Tuning a nanobody against a defence against restriction A domain

The most distinctive residue of this site is a glutamate, a negative charge set on a helix among alanines, a tyrosine and serines, with a partly hydrophobic strand nearby. It belongs to the target, a defence against restriction A C-terminal domain-containing protein, of which this sequence may be a single domain. The binder is a 114-residue nanobody (VHH).

Target: MIFVPLLHYFKCKNQYSGSEDGMRYLLSPGKRSVPDPDGGEGAQKEEAILTVDIWPDPWALDRTDPALRRKMVFPLTDEGRAAAAEYLSSAYSTDLALWKQRPSILDCEPWSPPPKGEDAESGESK

Starting nanobody: QVQLVESGGGLVQAGGSLRLSCAASGSLSRYQMVGWYRQAPGKQRELVAAIILNYFKLYADSVKGRFTLSRDNAKNTVYLQMNSLKPEDTAVYYCNVQDSGAYWGQGTQVTVSS

Here is the predicted structure of the unmutated complex.
Amino acid sequence: MIFVPLLHYFKCKNQYSGSEDGMRYLLSPGKRSVPDPDGGEGAQKEEAILTVDIWPDPWALDRTDPALRRKMVFPLTDEGRAAAAEYLSSAYSTDLALWKQRPSILDCEPWSPPPKGEDAESGESK
Amino acid sequence: QVQLVESGGGLVQAGGSLRLSCAASGSLSRYQMVGWYRQAPGKQRELVAAIILNYFKLYADSVKGRFTLSRDNAKNTVYLQMNSLKPEDTAVYYCNVQDSGAYWGQGTQVTVSS
């Protein structure tokens, strides 16, 4: 069963990270700017959101091949939390073969971003 | 076990529109999640749009404002209206419904030419 904290946990600005049988997930409260129809032309307002990141074991999100990462944004409301929980259950059930791979850290390497700048990688030891 | 039949795919020029349909052999309201995924060659299958818990409509950021998901419960059919299509939308589109398990249609090809 995939655990998702109650809305109040996120309203207190807490993140939650969890896993279900090889599927790792991170729930992050945040805000985004959206147009404010009541504030005149060009006005913006903040919308509270809940961001869901999903990726397979064994590495941290930023060390996992971007092609394997998933991100979806929900409103930070009771309805948005409920929808996020269903989204997580769906992602788990639709790709079981991916999650069950669970490669050992002894048998694979973490993903690294391409080298920044021209000289950053030429001196790296193997 | 529910059967899902997609239709409405095809070749369209960039900027054009298509409407995908998915007819189900039974009621769609019994599923916690009903919607559309897509898979481009060499990429993971990704969620495009879904109705969650029979009311909450969710869209991938890449399609918000261009795609509209709707459902006709009397016809056991879910629709994806795709407007302002881009070459990046080229993929096989799959109808999907979920309860404790996941059920998929065979997919319909959408190709957007520049």
């Amino acid at each position: 069963m995939i655990f998702v904290p109650l809305l109040h946990y996120f309203k207190c600005k807490n993140q939650y990270s969890g896993s279900e049988d090889g599927m790792r997930y991170l729930l992050s409260p945040g805000k985004r700017s959206v147009p404010d129809p009541d504030g005149g032309e060009g006005a913006q307002k903040e919308e509270a959101i809940l961001t869901v990141d999903i990726w397979p074991d064994p590495w941290a999100l930023d060390r996992t091949d971007p092609a394997l990462r998933r991100k979806m944004v929900f409103p930070l409301t009771d309805e948005g939390r409920a929808a996020a929980a269903e989204y997580l259950s769906s992602a788990y059930s639709t790709d079981l073969a991916l999650w069950k791979q669970r490669p050992s850290i002894l048998d694979c390497e973490p993903w690294s971003p391409p080298p920044k700048g021209e000289d950053a990688e030429s001196g790296e030891s193997k | 076990q529910v059967q899902l039949v997609e239709s409405g795919g095809g070749l369209v020029q960039a900027g054009g529109s298509l409407r995908l349909s998915c007819a189900a052999s039974g009621s769609l309201s019994r599923y916690q999640m009903v919607g559309w995924y897509r898979q481009a060659p060499g990429k993971q299958r990704e969620l495009v749009a879904a109705i969650i818990l029979n009311y909450f409509k969710l869209y991938a950021d890449s399609v918000k404002g261009r795609f509209t998901l709707s459902r006709d419960n009397a016809k056991n059919t879910v629709y994806l209206q795709m407007n302002s299509l881009k070459p990046e939308d080229t993929a096989v589109y799959y109808c999907n419904v979920q309860d404790s398990g996941a059920y998929w249609g065979q997919g319909t090809q959408v190709t957007v030419s520049s």

Numbering runs sequentially along each chain, with no antibody scheme. All the structures and binding effects here come from computation, not experiment.

In the starting model, the nanobody's CDR2 lies against the target's helix from E79 to E86 and reaches the strand at M72, F74 and P75. CDR1 meets the target's E86 and S90, and CDR3 also meets S90. The framework takes part too, touching the target's L68, M72, Y87, S90 and T94. All mutations are in the nanobody, and each design is compared with the template, meaning the best design so far.

1. According to the prediction, the F56N variant binds the target far worse than the template. F56 sits in CDR2 and packs against the target's P75 and A83, bridging strand and helix. Proline and alanine offer nonpolar surface, which suits a phenyl ring, whereas asparagine is short and needs hydrogen-bond partners. The variant has no reliable modelled pose, so the lost packing is an inferred cause.

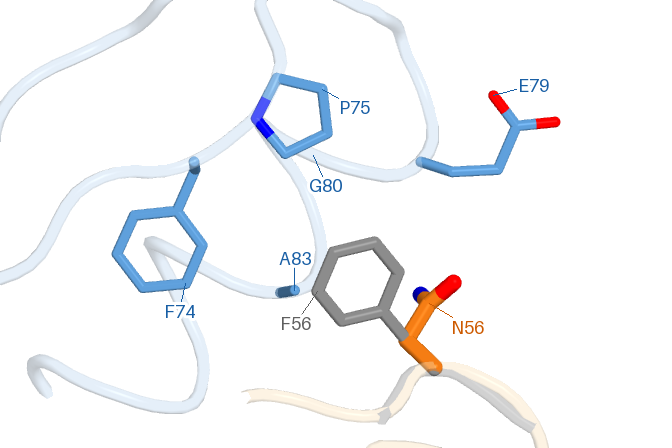
F56N laid onto the template's pose near the target's F74, P75 and A83, with the old side chain gray, the new one orange and target residues blue. The close-ups each come from a single predicted structure, whose polar contacts are dashed; the text follows the consensus of the predictions, so the two can differ.

2. It seems from the prediction that the Y55N and A102R variant binds less strongly than the template. Y55 in CDR2 rests on the target's E79, while A102 in CDR3 only grazes the target's S93 and T94. Asparagine gives up the ring's broad surface, and arginine brings a long, charged chain to two small, neutral residues. Either could be responsible, and the new contacts are too uncertain to say which.

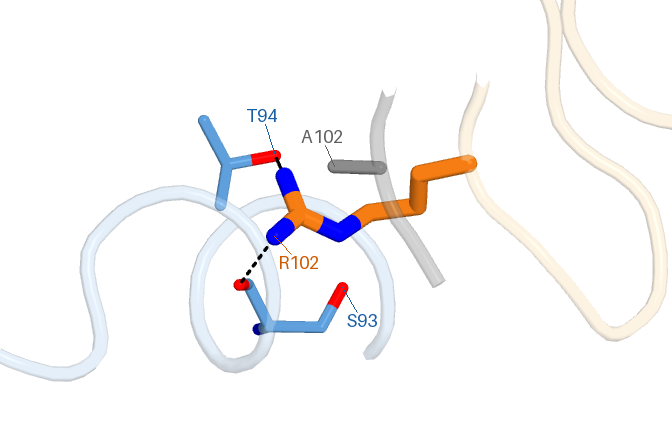
A102R beside the target's S93 and T94.

3. Versus the template, F56M is predicted to bind much worse. Methionine keeps the position hydrophobic, yet the model can no longer place the nanobody with confidence. My inference is that the target's P75 and A83 need more than a greasy neighbour: a flexible chain probably cannot reproduce the flat, rigid face of phenylalanine.

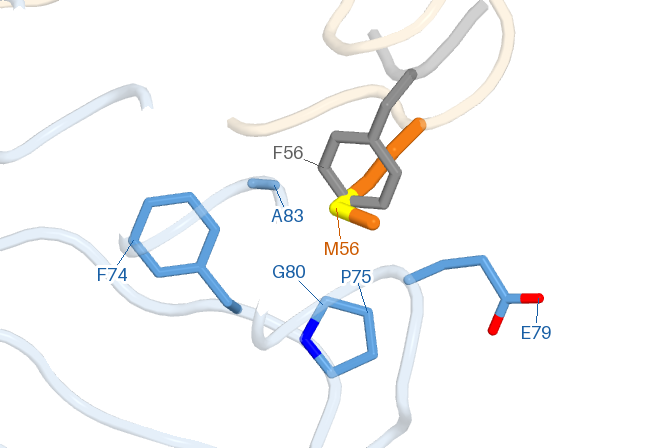
F56M among the target's F74, P75, E79, G80 and A83.

4. The prediction has the F56L variant binding far worse than the template. Leucine is a common conservative replacement for phenylalanine, but it is shorter and branched, and it may be unable to reach the target's P75 and A83 together. No dependable pose emerges to check that, though it agrees with the methionine result in pointing to size and shape.

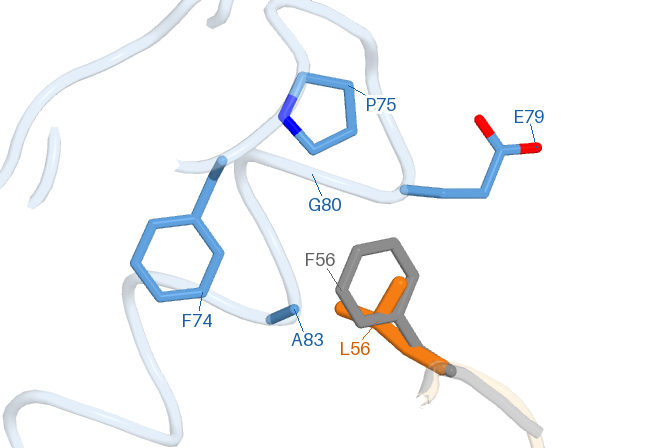
F56L superposed on the template's pose, near the target's F74, P75 and A83.

5. It seems that the Y55H variant binds much less strongly than the template, going by the model. Histidine keeps an aromatic ring at this CDR2 position, but a smaller and more polar one. Tyrosine may cover the side chain of the target's E79 better, or help hold the loop in shape. With the variant's placement unresolved, all I can say is that aromaticity alone looks insufficient.

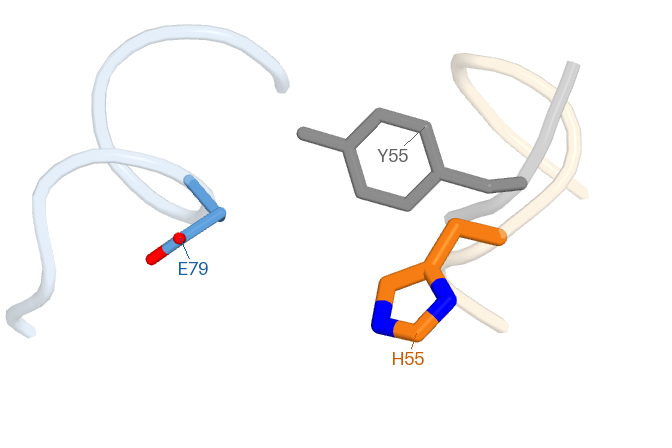
Y55H next to the target's E79.

6. Versus the template, F56S with L58R binds far worse in the prediction. L58, also in CDR2, packs against the target's M72 and F74, so this design replaces two hydrophobic contacts with a small hydroxyl and a positive charge. Neither is a natural match for that surface, and no convincing pose results. Since changing F56 alone has already been so costly, this says little about L58R itself.

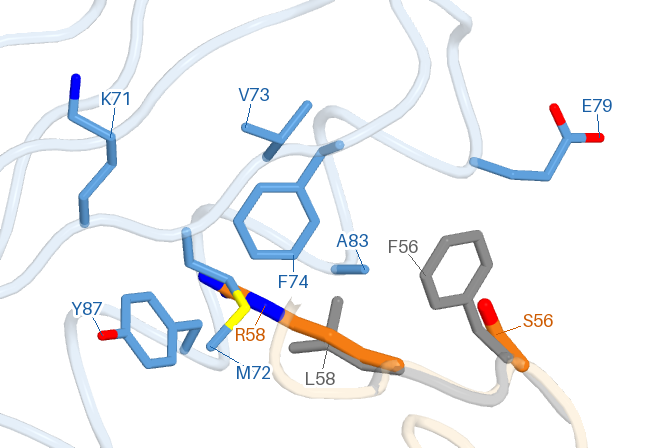
L58R and F56S laid onto the template's pose, with target residues including M72, F74, A83 and Y87.

7. According to the prediction, the Y55I variant binds far worse than the template. Isoleucine is hydrophobic, but it lacks the reach, flat face and hydroxyl of the tyrosine that lies on the target's E79. Its branching close to the backbone could also disturb the loop. The new contacts cannot be trusted, so both explanations remain guesses.

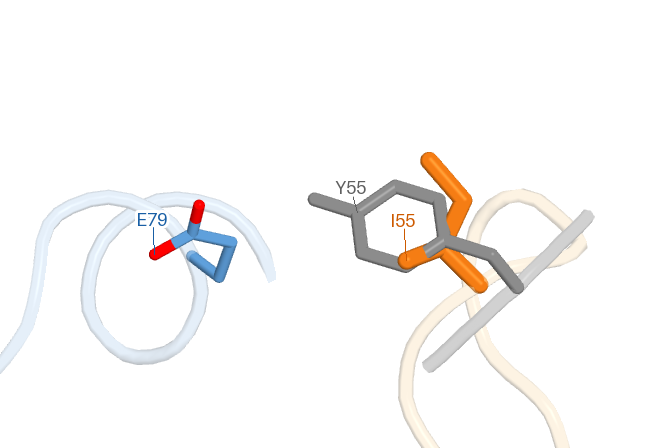
Y55I alongside the target's E79.

8. The I52V and Y55E variant seems, in the model, to bind less strongly than the template. I52 in CDR2 packs against the target's A83 and E86, and valine shortens it by one carbon. Glutamate at 55 would put a negative charge near the target's E79. Looser packing and repulsion are both plausible, but there is no firm pose, and nothing explains why this pair loses less than Y55H or Y55I alone.

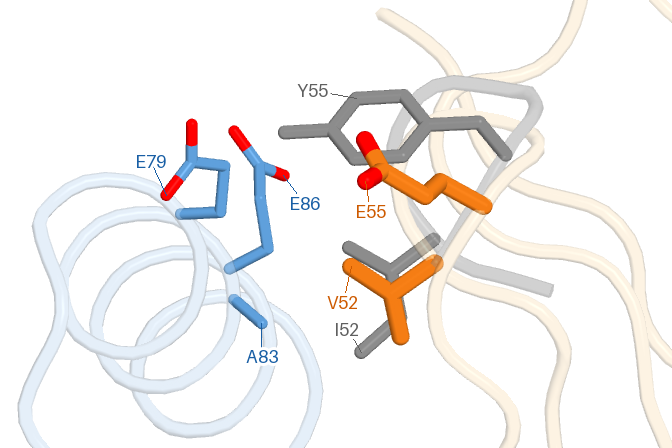
I52V and Y55E with the target's E79, A83 and E86.

9. Versus the template, Y55L with F56V is expected to bind far worse. The two neighbouring CDR2 rings, which cover the target's E79, P75 and A83, both become smaller aliphatic groups, and the docking becomes uncertain. The blame cannot be divided, but the result fits the single mutations, where hydrophobicity does not make up for either ring. The starting nanobody remains the template.

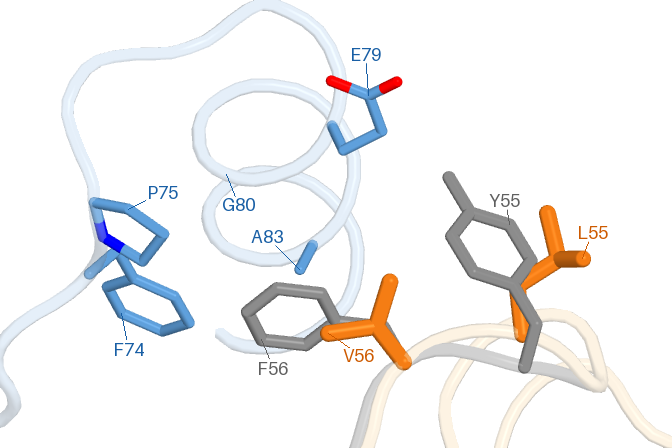
F56V and Y55L superposed on the template's pose, near the target's P75, E79 and A83.

10. According to the prediction, the Q98S and A102V variant binds better than the template. Both positions are in CDR3. Q98 hydrogen-bonds to the target's S90 and packs against it, whereas serine makes only glancing contact. V102, however, packs against the target's S93 and T94, which alanine hardly reaches, and the nanobody's M33 gains a contact with the target's Y87. Valine plausibly fills a small gap while serine lets the surfaces settle, though neither is tested alone. Both mutations go into the new template.

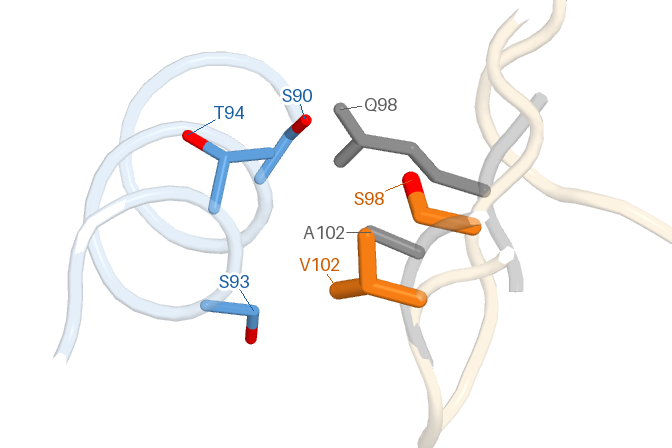
Q98S and A102V facing the target's S90, S93 and T94.

11. It seems from the computation that the F56Y and V102I variant binds much less strongly than this template, in which F56 packs against the target's F74 as well as P75 and A83. Each mutation adds very little: a hydroxyl on the ring, and one carbon beside the target's S93 and T94. The hydroxyl may lack room or a partner, or isoleucine may overfill its spot. The model gives no settled pose to distinguish these.

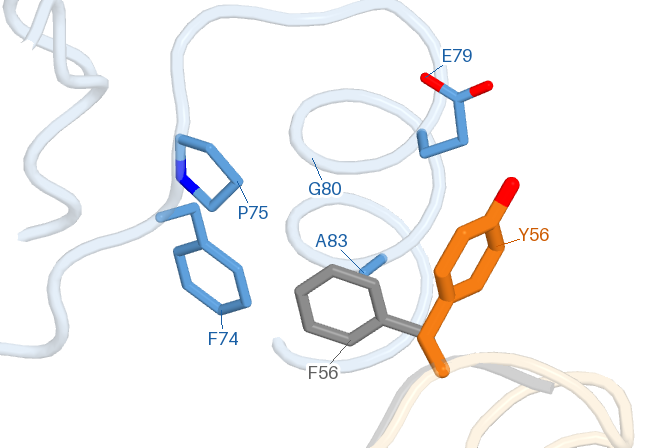
F56Y laid onto the template's pose among the target's F74, P75, G80 and A83.

12. Versus the template, F56L with S98W is predicted to bind far worse. Leucine again removes the ring from the target's F74, P75 and A83, while tryptophan puts great bulk where serine just brushes the target's S90. The binding geometry is unresolved. F56L alone causes a large drop in the starting nanobody, so it could account for this one without any clash from tryptophan.

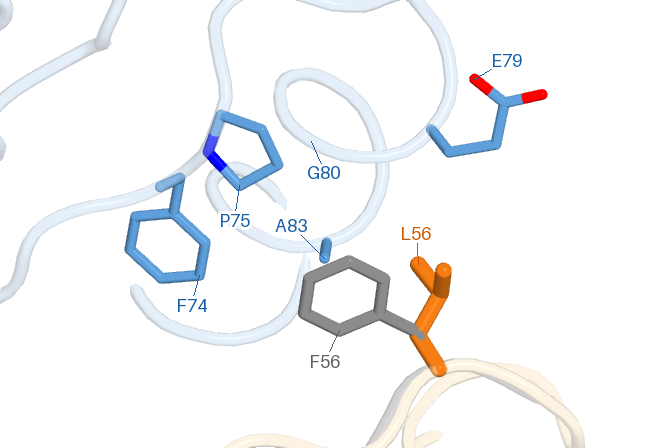
F56L superposed on the template's pose, beside the target's F74, P75 and A83.

13. The prediction says that the L53Y variant binds far worse than the template. L53 in CDR2 packs against the target's A82 and E86. A broad, stiff ring may fit poorly against that stretch of helix, and it brings no charge to complement the glutamate. That is reasoning from chemistry, as the variant yields no trustworthy contacts.

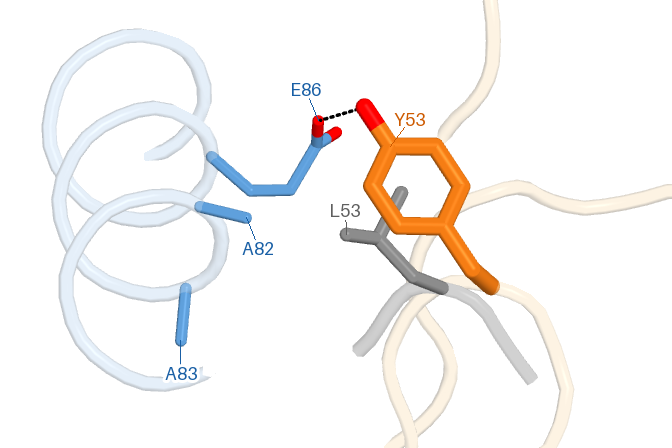
L53Y near the target's A82, A83 and E86.

14. It seems that the Q32N and L53R variant binds more strongly than the template, as modelled. In CDR1, the shorter N32 keeps glutamine's packing against the target's E86. R53 trades leucine's packing on the target's A82 and E86 for a salt bridge with E86. Arginine is large too, but unlike tyrosine it is flexible and positively charged. The salt bridge is the tempting explanation, although the two mutations are not separated. Both are carried forward.

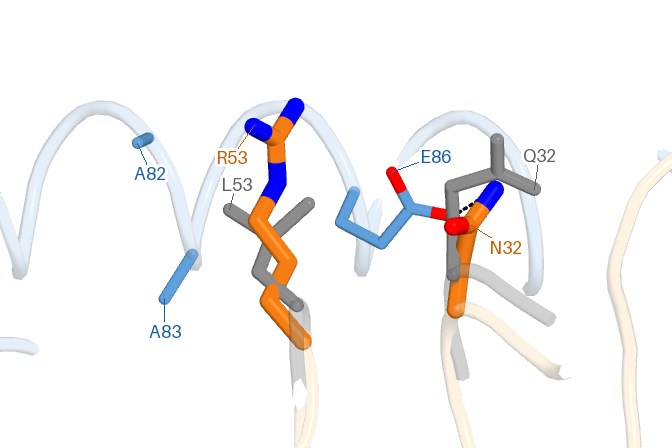
L53R and Q32N with the target's A82, A83 and E86.

15. Versus the template, N32E with L58W comes out far worse for predicted binding. N32 lies against the target's E86, so glutamate there would bring like charges together and might compete for the nanobody's R53. Tryptophan may also be too large for the place leucine occupies on the target's M72 and F74. Without a credible pose, either or both could be the cause.

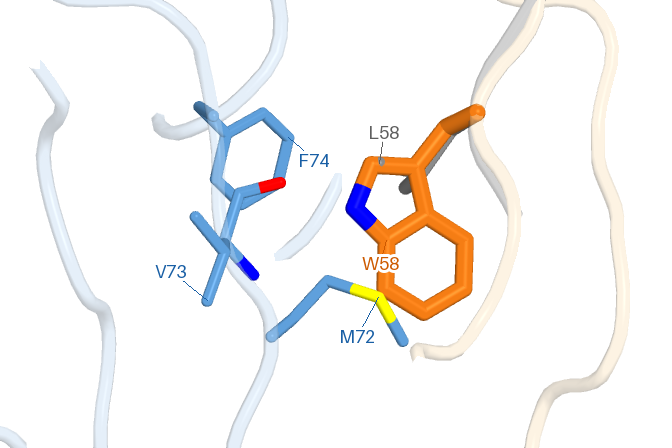
L58W laid onto the template's pose beside the target's M72, V73 and F74.

16. According to the prediction, the D99G variant binds better than the template. Neither aspartate nor glycine at this CDR3 position makes a lasting contact with the target, so direct contacts do not explain the gain. The neighbouring S98 does now pack against the target's S90. Glycine may let the loop bend closer, or removing a negative charge may help near an acidic helix. D99G is kept.

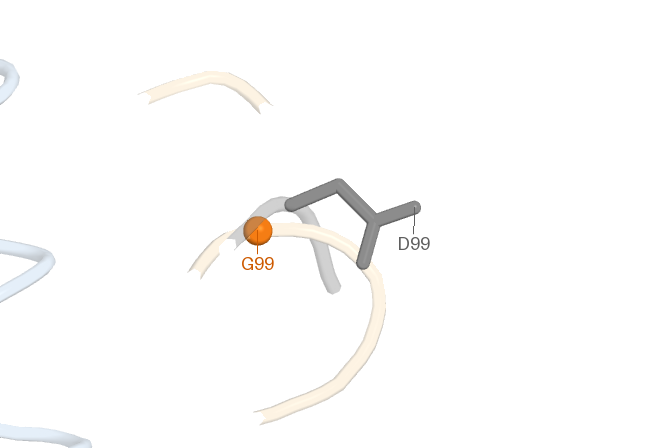
D99G, with no target residue close enough to be drawn.

The best design overall is design 16, carrying Q32N, L53R, Q98S, D99G and A102V. It is predicted to bind far better than the starting nanobody, with a confidently modelled interface.

Final nanobody: QVQLVESGGGLVQAGGSLRLSCAASGSLSRYNMVGWYRQAPGKQRELVAAIIRNYFKLYADSVKGRFTLSRDNAKNTVYLQMNSLKPEDTAVYYCNVSGSGVYWGQGTQVTVSS

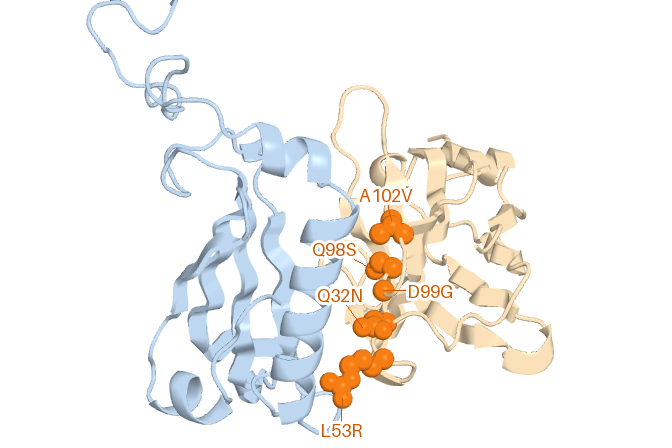
The whole final complex, with the target pale blue, the nanobody pale orange and the side chains that differ from the start as orange spheres.

So what does this target want? Above all, the predictions favor phenylalanine at nanobody position 56, which in the final model packs against the target's F74, P75, E79, G80 and A83. Every design that replaces it fares far worse. Around it, the nanobody's I52 covers the target's A83 and E86, L58 covers M72 and F74, L47 covers M72 and Y87, and M33 covers Y87 and S90. Keeping these hydrophobic residues looks sensible, though none is mutated alone. Tyrosine is also favored at 55, even though it is not among the final contacts, which may point to a role in shaping CDR2.

Facing the target's E86, the predictions favor a neutral amide at 32 together with arginine at 53. In the final model N32 hydrogen-bonds to E86, while R53 packs against it, so the salt bridge seen earlier is not a certainty. In CDR3 they favor compact residues: serine at 98 to hydrogen-bond with the target's S90, glycine at 99, and valine at 102 against the target's S93 and T94. In the framework, R45 and D61 form salt bridges with the target's D95 and R32 respectively, while the nanobody's K64 remains an untested like charge near that R32.

The predictions argue most clearly against replacing F56 or Y55, or putting tyrosine at 53. On weaker evidence from paired mutations, they also discourage acidic residues facing the target's E79 or E86, and bulkier side chains at nanobody positions 58, 98 and 102.